The binder covers a largely helical surface of a bacterial MPN domain-containing protein, where nonpolar side chains lie among several arginines. It is a 64-residue minibinder that meets this surface with two helices and the loop between them.

Target sequence: MRGPEDVFRHFHPRLRDARQEQFLVVLLDGRHRVLGEARASEGTLTASLVHPREVFRPALREGAAAIVLVHNHPSGDPSPSTEDRAVTQRLVRAGELLGIQVLDHVVVAERGWRSLREDGAWADS

Starting binder sequence: SEEMLELMNELFGEMAELINTYGGFSPAQKRAARKAMRKNARALGFRTEAAEEAEREDEEEERR

A model of the two together, with the target as the first chain:
Amino acid sequence: MRGPEDVFRHFHPRLRDARQEQFLVVLLDGRHRVLGEARASEGTLTASLVHPREVFRPALREGAAAIVLVHNHPSGDPSPSTEDRAVTQRLVRAGELLGIQVLDHVVVAERGWRSLREDGAWADS
Amino acid sequence: SEEMLELMNELFGEMAELINTYGGFSPAQKRAARKAMRKNARALGFRTEAAEEAEREDEEEERR
């Protein structure tokens, strides 16, 4: 997993026709090789609820050193919302406490992708 | 800022609970993970109520 374009190429065919938001976690080892994927959304009543515990439980299970967050916008517009930015901040801070680095959050949509890290909203410290 | 401190306190509590309830960890692994979390919080500049409570609990456990 080398960057947001690789994420987009992998997930776009899987998510382009989805009618609901899905929030996925790509689990990475210390060399950033993929260990697996997990779905972090609750998936029953609201498509966008994401809790740090649901993101990091599979990371603990698989021994991940880092993760990448991925979600889709059924609207087709990959622009991050205010809520997307807020949840990203919470997840980044939770990862700092656990020692599991959140490398990026990539929004995938029919019209393209946006990396929150490249979008300039991402603080390294 | 007070808002960031509140967020970090909430997150520390949630992540500590995740560690404490994770069935794949031994008690020793849970203690090591909680200690690492306190160290990480301090490195980020935060001393949260949740972290101080966890330290007291670990100290009491060690005295038994």

The covered surface comprises one stretch of the target from P52 to R61 and another from Q89 to G99. All structures and binding outcomes described here are computed, and none is measured. Each mutant is compared with the reference, the best design up to that point, which is initially the starting binder.

With M15H, the binder is predicted to hold the target far less firmly. M15, in the binder's first helix, bridges both stretches by packing against target P52, R53, A94 and L98. The mutant yields no reliable bound structure, so its contacts are unknown, but a rigid, polar imidazole plausibly suits this mostly nonpolar site poorly.

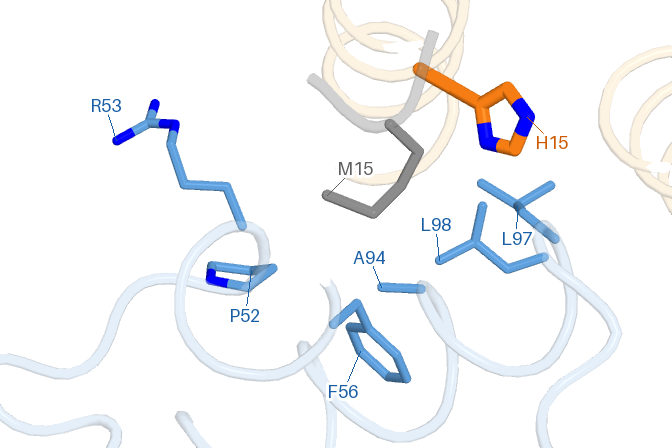
M15H laid onto the reference pose near target P52, R53, A94 and L98, with the old side chain gray, the new one orange and target residues blue. Here and below, any dashes link polar atoms that lie close in one sampled model; the text counts only contacts that most of the models share.

M8A greatly reduces predicted binding. M8, earlier in the same helix, lies against target R93 and L97, whereas alanine makes no lasting contact. Binder L11 also loses target A94. Binder N40 gains a hydrogen bond to the backbone of target E96, which apparently cannot compensate for the lost packing.

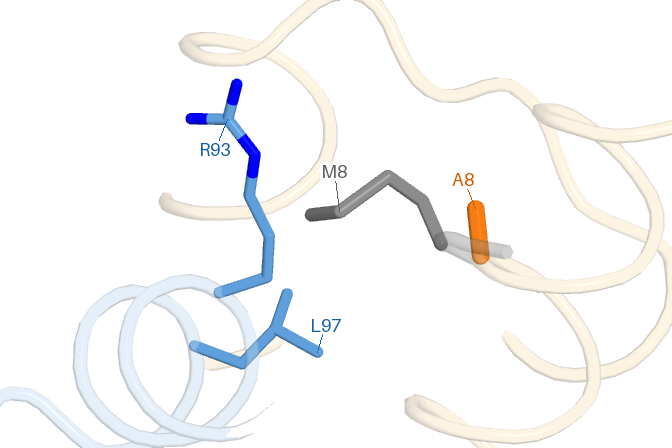
M8A beside target R93 and L97.

The affinity of M15L probably stays level with the reference. Leucine keeps target A94 and L98, gives up P52 and R53, and adds L97, which binder M37 now also reaches. Set beside the histidine, this suggests that an aliphatic side chain matters more here than the exact partners it finds.

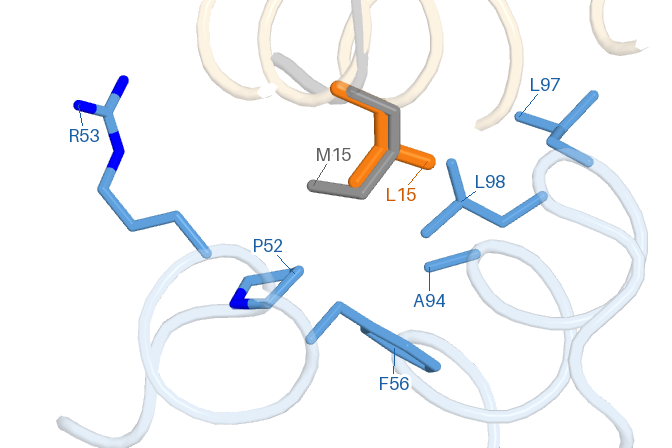
M15L among target P52, R53, A94, L97 and L98.

The binder with E14P is expected to underperform the reference by a wide margin. E14 only grazes target P52 and R53, and the mutant cannot be placed on the target with confidence. Proline lacks the amide hydrogen needed for helical hydrogen bonding, so the likely cause is distortion of the binder's first helix.

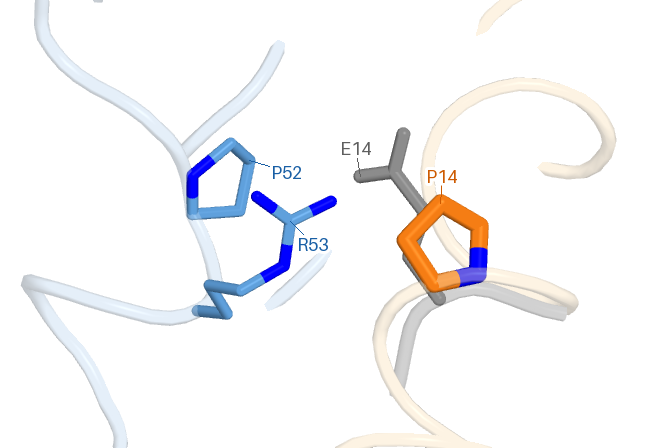
E14P laid onto the reference pose near target P52 and R53.

F25D is modelled as a compromised binder. F25, in the binder's loop, only brushes target L60, and aspartate has no persistent contact. Elsewhere, binder M37 shifts from target L98 to L97, and binder M15 gains target F56. The aromatic ring may support the loop and neighbouring side chains in a way that a small, charged group cannot.

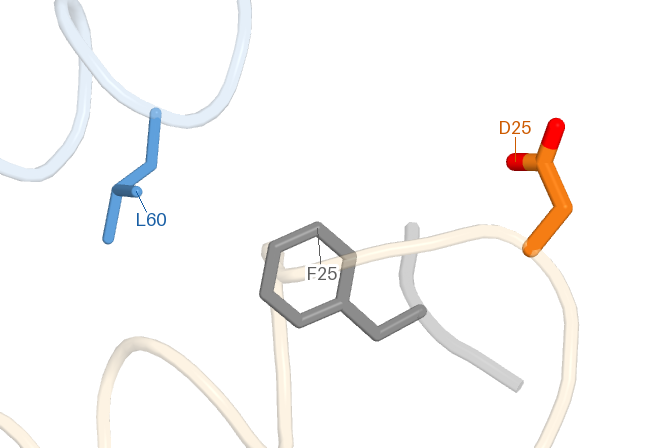
F25D near target L60.

With M37T, the predicted hold on the target is much weaker. M37 extends from the binder's second helix to target L98, and no dependable complex emerges for the mutant. Threonine is shorter, more polar and branched close to the backbone, so it may both fall short of the leucine and destabilize the helix.

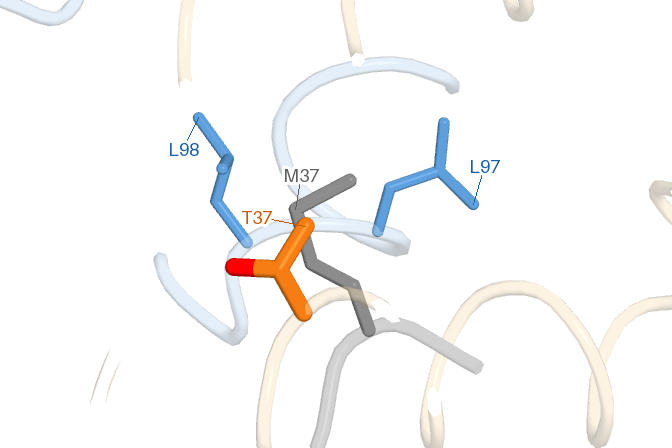
M37T near target L97 and L98.

L18E lowers predicted binding. L18, in the binder's first helix, packs against target F56, R57 and L60. Glutamate retains R57 and forms salt bridges with R57 and R61, but leaves F56 and L60. Packing also rearranges along the helix, with binder L11 losing target R90 and R93 and binder M15 losing P52, despite gains by binder M4, L7 and M8. Charge pairing seems a poor exchange for the nonpolar fit.

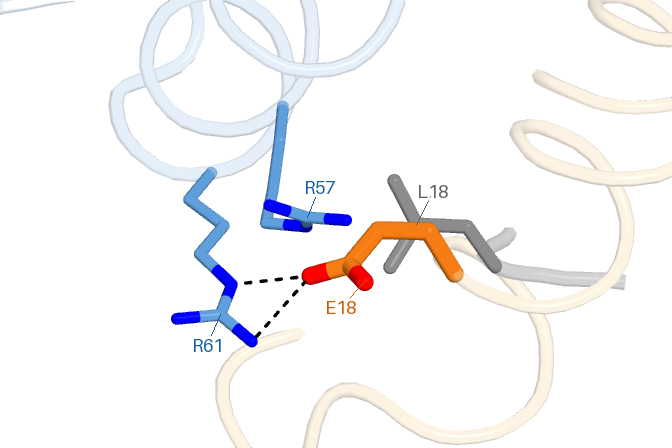
L18E with target R57 and R61, the old binder laid onto the new pose.

The affinity of F25Y probably remains close to that of the reference. Tyrosine skims target L60 just as phenylalanine does, and binder M15 gains target F56. Taken with the aspartate, the result suggests that this loop position benefits from an aromatic ring and tolerates an added hydroxyl.

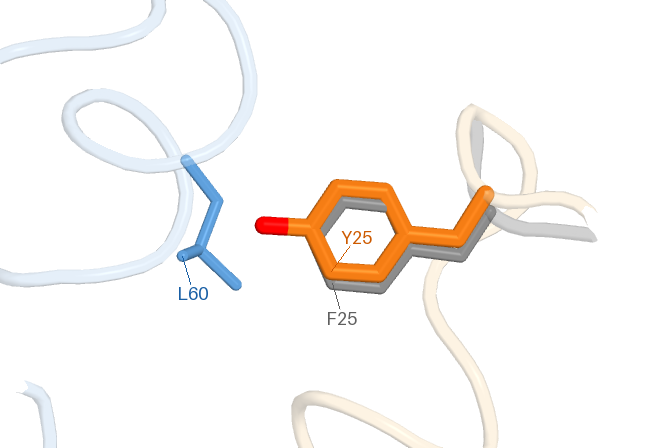
F25Y near target L60.

The binder with A41D is predicted to fall far behind the reference. A41, in the binder's second helix, sits at the edge of contact with target L97, and the mutant has no credible binding mode. A carboxylate beside that leucine would probably shed water without finding a compensating partner.

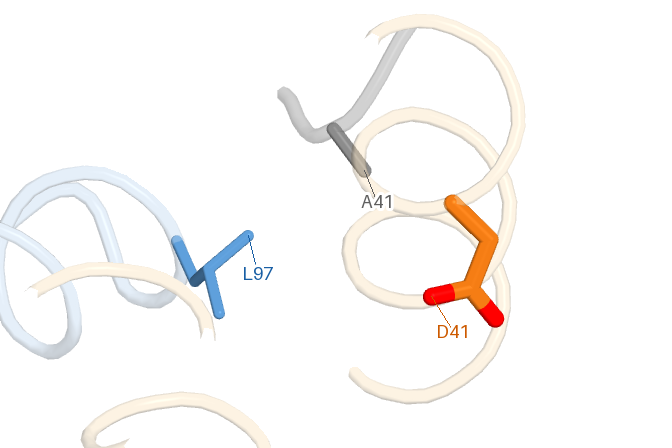
A41D laid onto the reference pose near target L97.

L11W behaves in the prediction as a severely compromised binder. L11, in the binder's first helix, fits against target A94 and the side chains of R90 and R93. No trustworthy complex is obtained with tryptophan. The small alanine probably lets the two helices approach closely, leaving too little room for an indole.

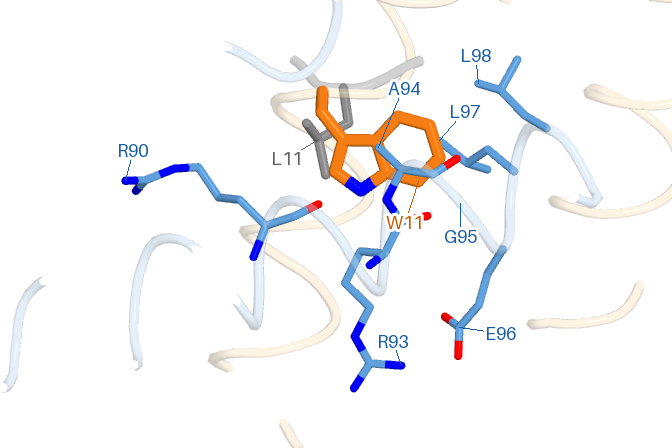
L11W laid onto the reference pose near target R90, R93, A94 and L97.

With L18Y, the binder is expected to grip the target far less firmly. The leucine's packing against target F56, R57 and L60 gives way to an uncertain placement of the whole binder. Together with the glutamate, this points to a site that prefers a compact, nonpolar side chain to either a charge or a large phenolic ring.

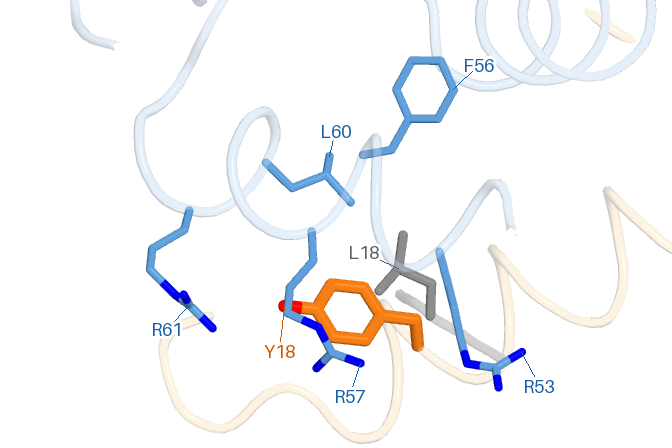
L18Y among target R53, F56, R57, L60 and R61.

Y22F boosts predicted binding. In the binder's loop, both rings rest on target L60 and R61, so the contacts alone do not explain the gain. Removing the hydroxyl may spare the cost of partly burying a polar group. This mutant becomes the reference, and the mutants that follow carry F22.

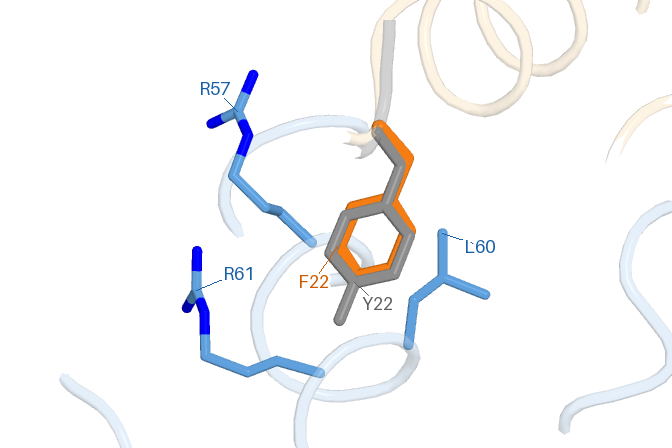
Y22F beside target R57, L60 and R61.

The affinity of M8F probably sinks below that of the new reference. Phenylalanine packs against target R93 and L97, as methionine does, so no lost partner accounts for the decline. With the alanine result in mind, the position appears to need both reach and flexibility, and a rigid ring supplies only the former.

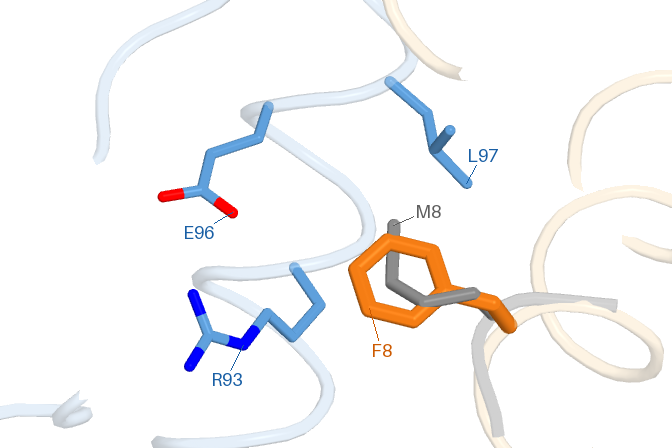
M8F beside target R93, E96 and L97.

The binder with L7F is predicted to match the reference. L7, near the start of the binder's first helix, makes only marginal contact with target R90 in this reference, whereas phenylalanine lies against R90 and R93. Binder L11 gains target L97, while binder M15 loses target R53. The position seems to have room for a ring, but the extra packing brings no clear benefit and the replacement is not kept.

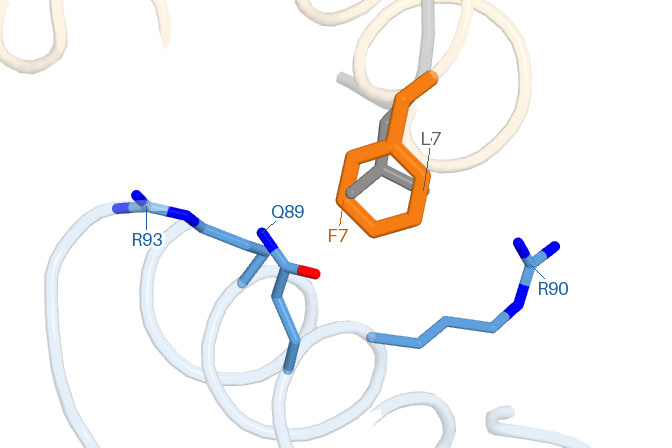
L7F beside target Q89, R90 and R93.

T21S is modelled as equivalent to the reference. Neither threonine nor serine, at the end of the binder's first helix, engages the target consistently, although binder M15 loses target R53. A conservative replacement away from the interface would be expected to matter little.

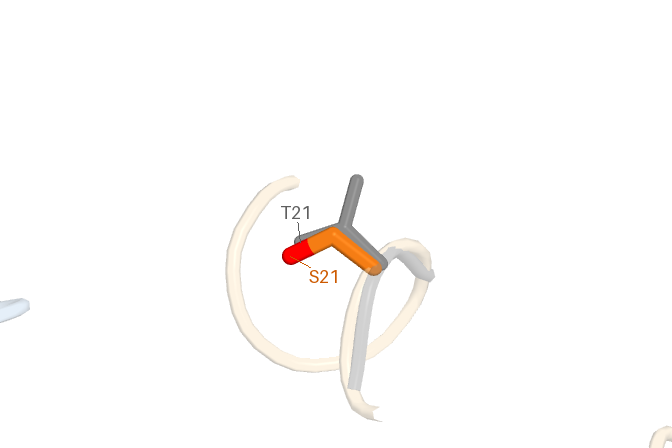
T21S, with no target residue close enough to be drawn.

With M15L, now in the presence of F22, the binder is predicted to hold the target about as firmly as the reference does. Leucine again trades target P52 and R53 for L97 while keeping A94 and L98. Binder L11 picks up target P52 and binder M37 picks up L97, but binder E10 loses its salt bridge with target R90. These shifts appear to balance, and methionine stays.

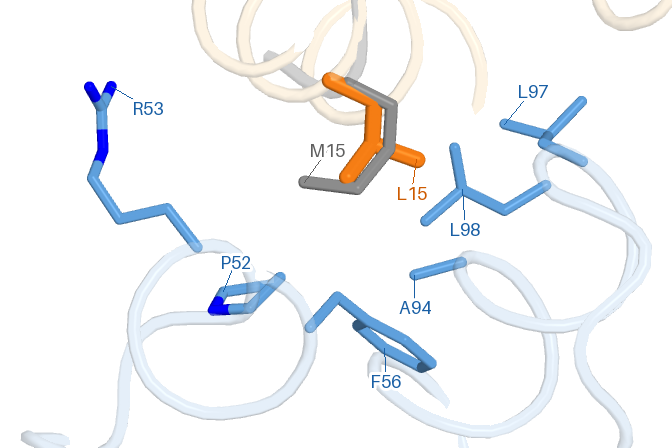
M15L in the F22 binder, among target P52, R53, A94, L97 and L98.

A41L strengthens predicted binding. Where alanine scarcely reaches target L97, leucine packs against it, although binder F12 loses its own contact with that residue. The contrast with aspartate suggests a space beside L97 that rewards nonpolar bulk and penalizes charge. The replacement is carried forward.

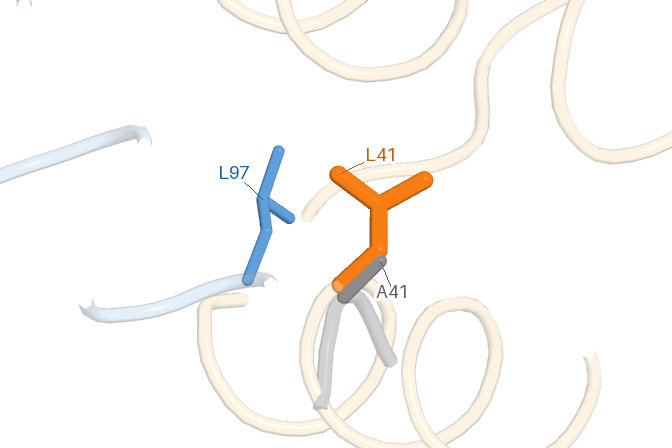
A41L beside target L97.

The best design overall is Y22F/A41L, which is predicted to bind far better than the starting binder and has a confidently modelled interface.

Final binder sequence: SEEMLELMNELFGEMAELINTFGGFSPAQKRAARKAMRKNLRALGFRTEAAEEAEREDEEEERR

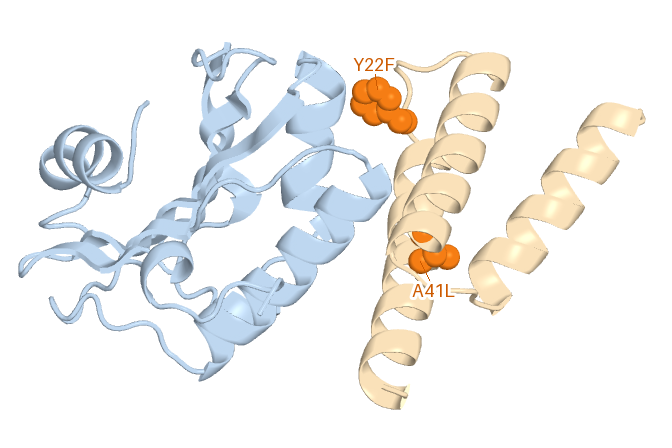
The final complex, with the target pale blue, the binder pale orange and the side chains changed by Y22F/A41L as orange spheres.

The predictions favor a binder that covers the target's nonpolar residues with closely fitted, nonpolar side chains. In the binder's first helix, this means flexible methionine at position 8 against target R93 and L97, leucine at 11 over target A94, methionine or leucine at 15 against target A94 and L98, and leucine at 18 against target F56 and L60. In the loop, phenylalanine is preferred at 22, on target L60 and R61, and either phenylalanine or tyrosine serves at 25. In the second helix, methionine at 37 and leucine at 41 cover target L98 and L97, respectively, while binder N40 hydrogen bonds to the backbone of L97. Binder positions 7 and 21 tolerate the modest changes tried.

The target's arginines serve largely as packing surfaces. Binder E10 and E14 do pair with target R90 in the final model, but salt bridges gained at the expense of L18 do not improve predicted binding. The predictions disfavor acidic residues at binder positions 18, 25 and 41, the aromatic rings tried at 8, 11, 15 and 18, shortened side chains at 8 and 37, and proline at 14 within the first helix.